Scientist: The target is the Pseudomonas pyoverdine sidechain peptide synthetase III, L-Thr-L-Ser component, or possibly one domain of it: MPAPDATQLQRQYVAPSTEQEQQMAAIWADVLKVQRVGLTDDFFELGGHSLLATQLIARIHTGLGIDIPLRLIFEKPQLNEFIQAFASSGLSLTEDGLSDIEKMMNEMAGI

The starting minibinder is: SPEKERLKRAIREIARRYGVSEGLEQQLYRAVDEGDENRVWVLLAKFAPNLSPKEQREMFSYLL

The two are predicted to dock like this:
């Protein structure tokens, strides 16, 4: 028998495609104790609440080494919006990590 | 600073509407004075289980 249509639960699953999207979706799924998280899923609609939001931020710190303010999940509760705000705010890789990459690329260009 | 005053006004409204204890309210003001906005969010997140999910979203909206 086919499973009930997920659209009856609000929205269609939109699969994460980039590595960053997949990593973040996996962290959300682990915190929320759900099987999967799509790009248009809302943290709070999937059963998230304030304490789980604090756990999410802690897991992102542990897993990715990034400090994200708790405010962000309340401000941008959809996974795609959360990822995009995080990337655009400069909260991605550490400045040291990006600087190291830029130095490496400059050295390679000296060929 | 205007941002600190905004946050203090939001905290006062939250305390009035949701019954935040005097002790927690003082911790929140201290966090604002110290420039630790994220601590404001974290302290309220620990209080928030006293509220329904809808009330939690409403309460945090005062800070945005």
């Amino acid at each position: 028998m086919p499973a009930p249509d997920a659209t009856q639960l609000q929205r269609q699953y939109v699969a994460p495609s980039t590595e960053q999207e997949q990593q973040m979706a996996a962290i959300w799924a682990d915190v929320l104790k759900v099987q999967r998280v799509g790009l248009t899923d809302d943290f709070f609609e999937l059963g998230g609440h304030s304490l789980l939001a604090t756990q999410l931020i802690a897991r992102i710190h542990t897993g990715l080494g990034i400090d994200i303010p708790l405010r962000l999940i309340f401000e941008k509760p959809q996974l795609n919006e959360f990822i995009q705000a995080f990337a655009s705010s400069g909260l991605s890789l550490t400045e040291d990590g990006l600087s190291d990459i830029e130095k490496m690329m400059n050295e390679m260009a000296g060929i | 600073s205007p941002e600190k005053e905004r946050l203090k006004r939001a905290i006062r409204e939250i305390a009035r509407r949701y019954g935040v204890s005097e002790g927690l309210e003082q911790q929140l003001y201290r966090a604002v004075d110290e420039g630790d906005e994220n601590r404001v969010w974290v302290l309220l997140a620990k209080f928030a289980p006293n509220l329904s999910p809808k009330e939690q979203r409403e309460m945090f909206s005062y800070l945005l």

Colleague: Every structure and change in binding we discuss is a computed prediction, not a measurement.

Scientist: In the first round, does serine in place of the binder's Trp41 reduce its hold on the target?

Colleague: Yes, the predicted hold is greatly reduced. Trp41, on the binder's third helix, lies against the target's Leu70, Arg71 and Phe74. With serine, the binder has no dependable placement. Such a small, polar side chain probably leaves that largely greasy patch uncovered. The starting design remains the template, the best design so far and the one each mutation is made on.

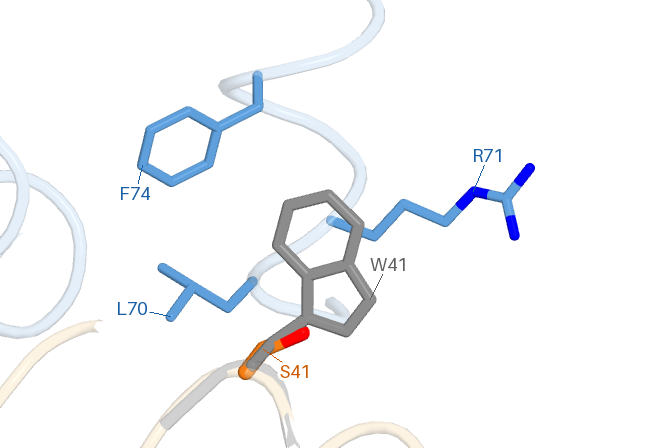
Serine in place of Trp41, laid onto the earlier pose, with the old side chain gray, the new one orange and the target's Leu70, Arg71 and Phe74 blue. Only one of the repeated predictions is pictured each time, with dashes for its possible hydrogen bonds; the text counts only contacts that most of the models share.

Scientist: Does leucine in place of Phe60 make the binder bind better?

Colleague: No, it is predicted to bind far worse. Phe60, on the binder's fourth helix, rests against the target's Ser50 and Phe74, whereas the leucine variant has no reliable docking arrangement. Leucine is hydrophobic too, so the site seems to need the reach or flat face of the ring.

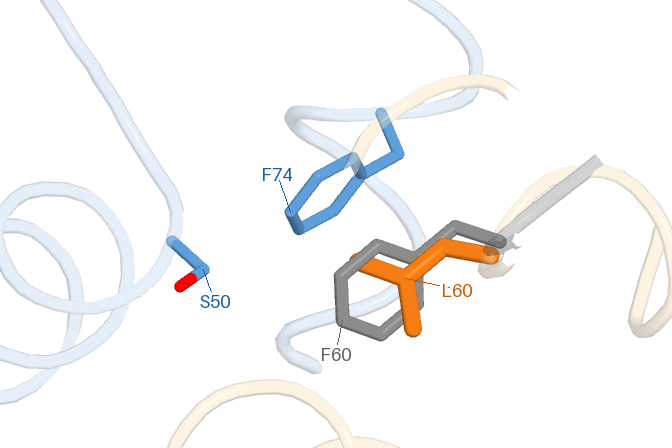
Leucine in place of Phe60, laid onto the earlier pose, with the target's Ser50 and Phe74.

Scientist: Does the variant with glutamate in place of Gly23 show enhanced affinity over the template?

Colleague: No, the computed affinity is comparable. The position is on the binder's second helix, and neither residue keeps up any contact with the target, which probably explains why the added charge matters little. Gly23 stays.

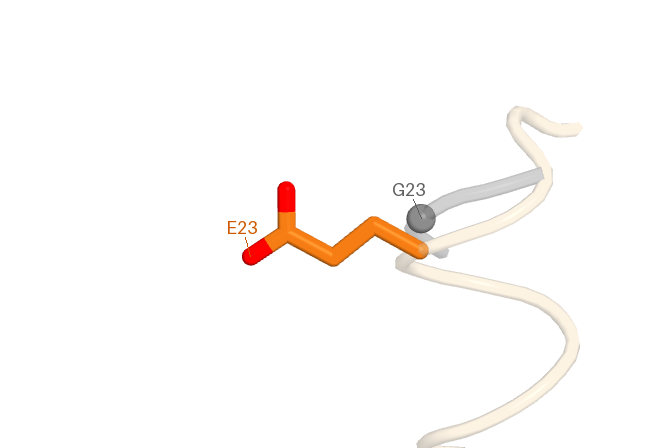
Glutamate in place of Gly23, with no target residue near enough to draw.

Scientist: Does tyrosine in place of Gln56 leave binding intact?

Colleague: No, it severely impairs predicted binding. Gln56, on the binder's fourth helix, hydrogen-bonds to both the backbone and side chain of the target's Ser50. With tyrosine, the complex becomes uncertain. A bulky, rigid ring probably cannot put its polar group where those bonds require it.

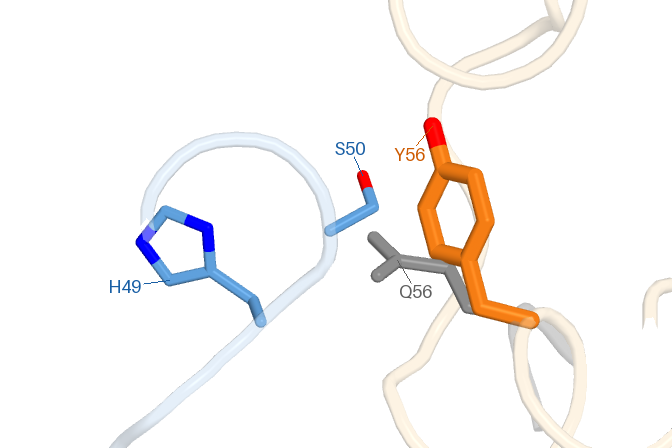
Tyrosine in place of Gln56, laid onto the earlier pose, with the target's His49 and Ser50.

Scientist: What does leucine in place of Ala45 do to the strength of the complex?

Colleague: It weakens the modelled complex. Ala45, on the binder's third helix, hydrogen-bonds through its backbone to the target's Ser50. Leucine instead presses against the target's Ser50, Thr54, Leu70 and Met104, and the binder shifts. Its Arg57 gains a salt bridge to the target's Asp42, and its Leu64 reaches the target's Phe74. But the binder's Asn38 loses its hydrogen bond to the target's Leu70 backbone, and its Phe60 leaves Ser50. The new contacts apparently do not repay the disturbance to the old ones.

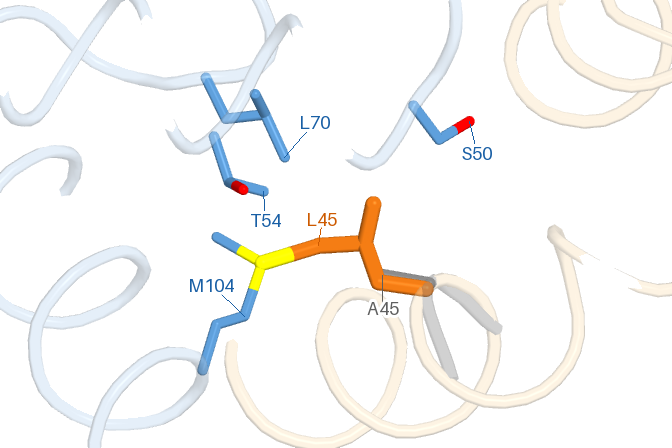
Leucine in place of Ala45, with the old binder laid onto the new pose, beside the target's Ser50, Thr54, Leu70 and Met104.

Scientist: Does tryptophan in place of Ala45 loosen the binder's grip?

Colleague: Yes, the expected grip is much looser. Where alanine sits close enough for its backbone to bond with the target's Ser50, tryptophan leaves no credible fit. Taken with leucine, this suggests a tight space in which more bulk does more harm. The template keeps alanine.

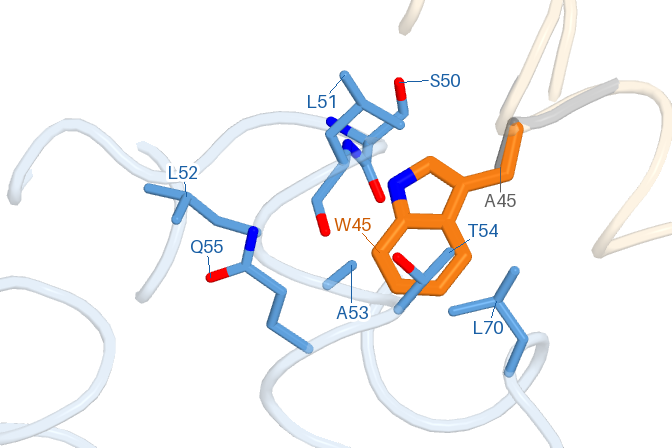
Tryptophan in place of Ala45, laid onto the earlier pose, with the target's Ser50 through Gln55 and Leu70.

Scientist: Does lysine in place of Arg57 improve binding?

Colleague: No, predicted binding falls sharply. Arg57, on the binder's fourth helix, lies against the target's Phe44, and with lysine the binder's position is in doubt. Both are positive, so charge alone is not enough. Arginine's flat guanidinium group may suit an aromatic neighbor better than lysine's compact amine does.

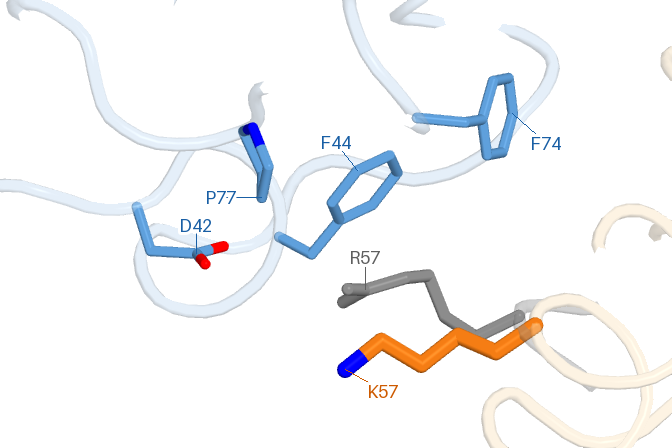
Lysine in place of Arg57, with the target's Asp42, Phe44, Phe74 and Pro77.

Scientist: With aspartate in place of Gln56, is affinity higher than the template's?

Colleague: Yes, the predicted affinity is far higher. Aspartate keeps glutamine's hydrogen bonds to the backbone and side chain of the target's Ser50, and also nestles against that residue. Ser50 begins a helix, where exposed backbone NH groups and a partial positive charge tend to favor a carboxylate. The shorter, negative side chain may therefore make better bonds with the same partner. This variant becomes the template.

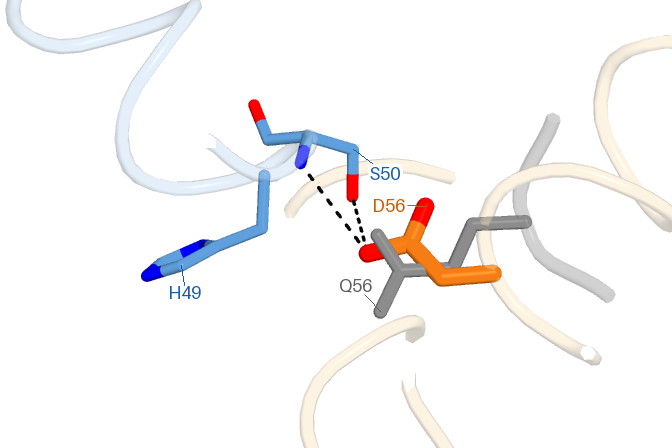
Aspartate in place of Gln56, with the target's His49 and Ser50.

Scientist: Does binding survive histidine in place of Asp56?

Colleague: No, it is badly impaired in the prediction. Aspartate's hydrogen bonds and snug contact with the target's Ser50 give way to an unresolved complex. Histidine can hydrogen-bond, but it lacks the negative charge, and its ring, like tyrosine's, is probably the wrong shape here. Asp56 stays.

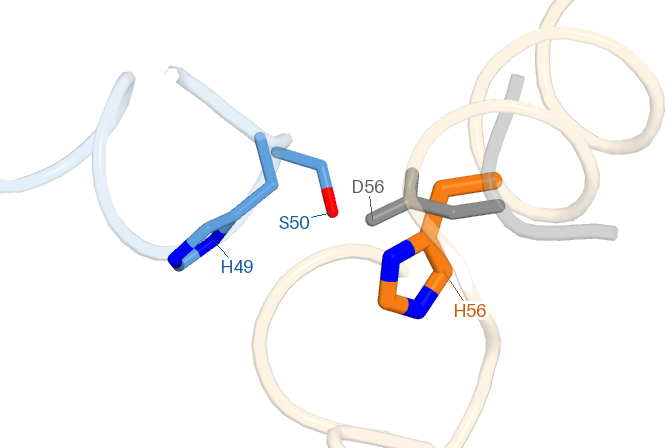
Histidine in place of Asp56, laid onto the earlier pose, with the target's His49 and Ser50.

Scientist: How does valine in place of Phe60 affect the strength of the complex?

Colleague: The computed complex is much weaker. Valine still meets the target's Phe74 but loses phenylalanine's contact with Ser50. Elsewhere, the binder's Asn38 trades the target's Pro69 for Ile101, while the binder's Arg39 and Val42 pick up the target's Met104. As with leucine, a smaller aliphatic side chain seems unable to fill the ring's space, and the gains elsewhere do not compensate.

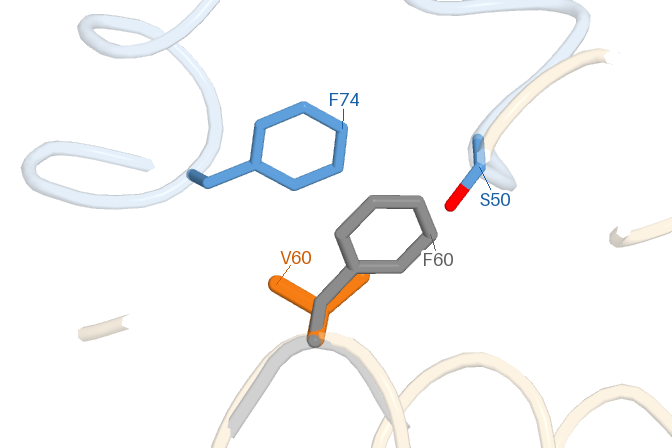
Valine in place of Phe60, with the old binder laid onto the new pose, beside the target's Ser50 and Phe74.

Scientist: Does glutamine in place of Leu63 lessen the hold on the target?

Colleague: Yes, the modelled hold drops steeply. Leu63, on the binder's fourth helix, only grazes the target's Arg71, yet the glutamine variant has no trustworthy placement. The contacts do not explain so large a loss. Leucine may help hold the binder's own helices together, but that is a guess.

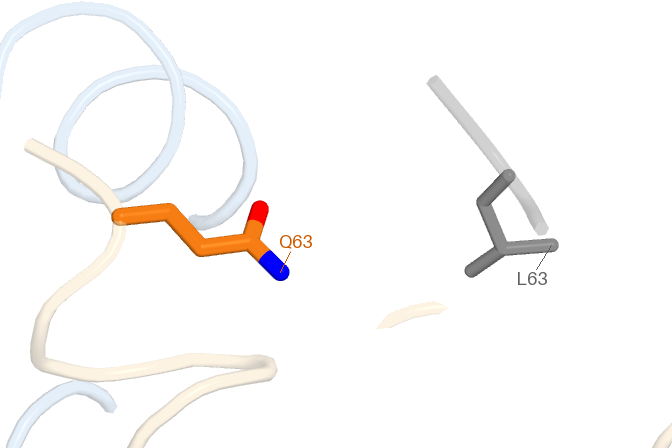
Glutamine in place of Leu63, laid onto the earlier pose, with no target residue near enough to draw.

Scientist: Does the binder do better with tyrosine in place of Trp41?

Colleague: Yes, predicted binding goes up. Tyrosine covers the same target residues as tryptophan: Leu70, Arg71 and Phe74. The binder's Asn38 loses contact with the target's Pro69, and the binder's Pro49 with the target's Leu51, so the contacts do not account for the gain. Perhaps the smaller ring sits more comfortably while still providing the aromatic face that serine lacks. The new template carries Tyr41 along with Asp56.

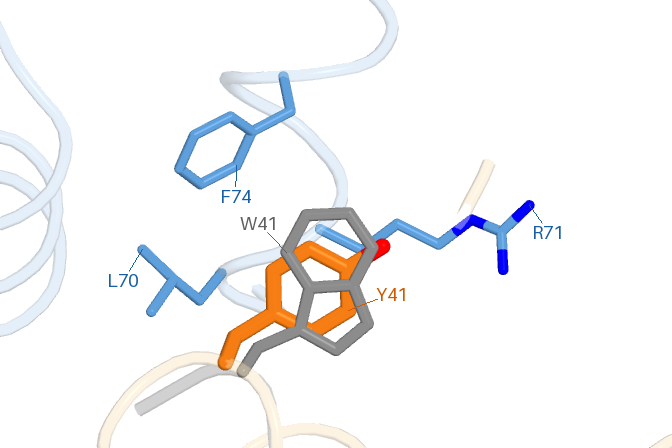
Tyrosine in place of Trp41, with the target's Leu70, Arg71 and Phe74.

Scientist: On this template, does histidine in place of Asp56 enhance affinity?

Colleague: No, the expected affinity is greatly diminished. Aspartate still hydrogen-bonds to the backbone and side chain of the target's Ser50, and histidine again leaves the docking uncertain. The preference for aspartate holds whether the binder has tryptophan or tyrosine at position 41.

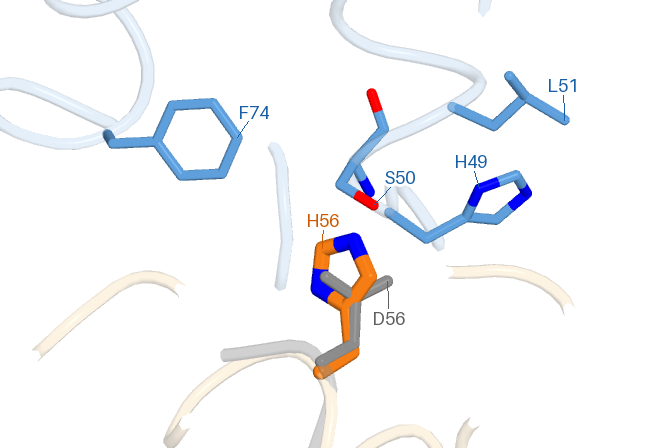
Histidine in place of Asp56, laid onto the earlier pose, with the target's His49, Ser50, Leu51 and Phe74.

Scientist: Is binding preserved with arginine in place of Tyr41?

Colleague: No, it is predicted to suffer heavily. Tyrosine lies across the target's Leu70, Arg71 and Phe74, while arginine yields no convincing arrangement. It removes the aromatic ring and would bring a positive charge near the target's Arg71, and either could be responsible. Tyr41 stays.

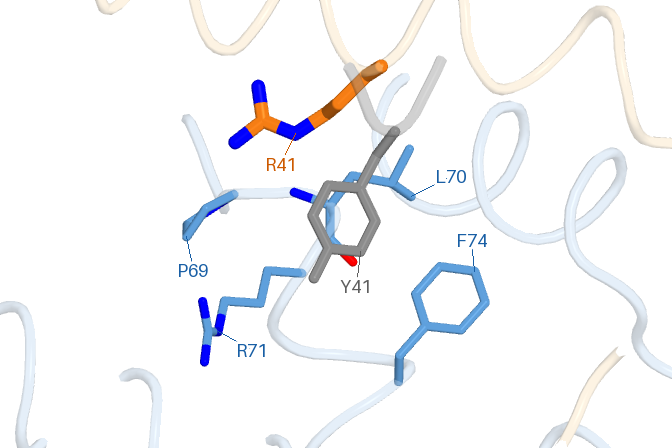
Arginine in place of Tyr41, laid onto the earlier pose, with the target's Pro69, Leu70, Arg71 and Phe74.

Scientist: What does lysine in place of Leu64 do to the complex?

Colleague: It greatly weakens predicted binding. Leu64, the binder's C-terminal residue, tucks against the target's Arg71, Phe74 and Glu75, and its backbone hydrogen-bonds to Arg71. Lysine keeps only a glancing contact with Phe74 and forms no salt bridge with Glu75. The binder's Arg6 also ceases to lie near the target's Arg71, but any relief from repulsion seems small beside the lost packing and hydrogen bond.

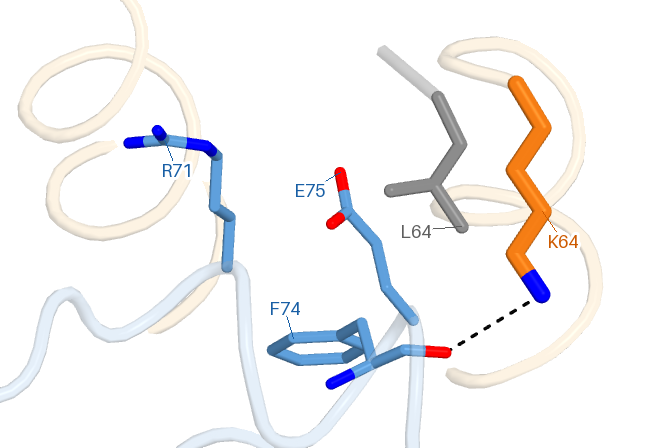
Lysine in place of Leu64, with the target's Arg71, Phe74 and Glu75.

Scientist: Does tyrosine in place of Arg6 reduce the binder's hold?

Colleague: No, the predicted hold is about the same. Arg6, on the binder's first helix, puts a positive charge near the target's Arg71. Tyrosine removes it and makes no lasting target contact, while the backbone of the binder's Leu63 gains a hydrogen bond to Arg71. The repulsion is probably mild, and the template keeps Arg6.

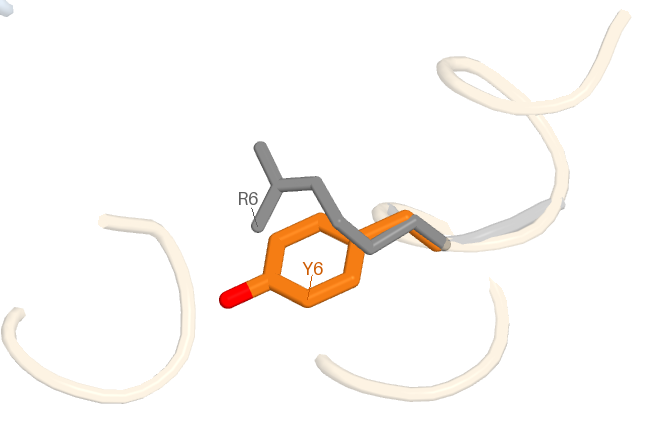
Tyrosine in place of Arg6, with the old binder laid onto the new pose and no target residue near enough to draw.

Scientist: Which design comes out best overall?

Colleague: The one with aspartate in place of Gln56 and tyrosine in place of Trp41. It is predicted to bind far better than the starting design, and its interface is modelled with confidence. Its sequence is: SPEKERLKRAIREIARRYGVSEGLEQQLYRAVDEGDENRVYVLLAKFAPNLSPKEDREMFSYLL

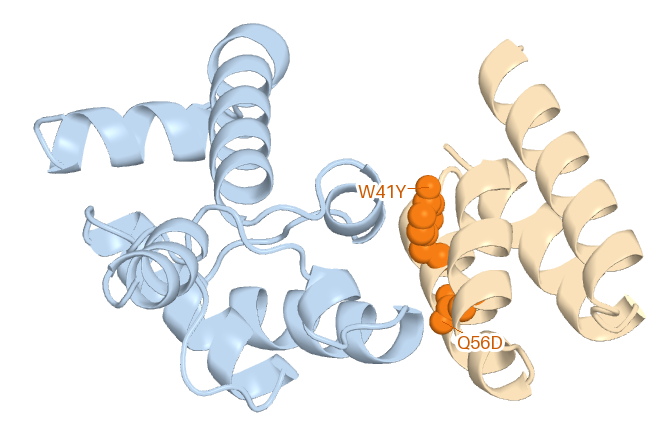
The whole final complex, with the target pale blue, the binder pale orange and the changed side chains, Tyr41 and Asp56, as orange spheres.

Scientist: So what does this target want from a binder?

Colleague: Around the target's Ser50, the predictions favor a short, negative hydrogen-bond acceptor at binder position 56, a small alanine at 45, and phenylalanine at 60 reaching across to the target's Phe74. Over the target's Leu70, Arg71 and Phe74, they favor an aromatic ring at binder position 41, with tyrosine ahead of tryptophan, and leucine alongside at 64. They also favor keeping the binder's Leu63, and its Arg57 against the target's Phe44. The binder's Glu37 forms a salt bridge with the target's Arg71, and its Asn38 bonds to the target's Leu70 backbone, though neither is tested by mutation.

The predictions argue against rings at binder position 56, bulk at 45, smaller aliphatic side chains at 60, serine or arginine at 41, glutamine at 63, and lysine at 57 or 64.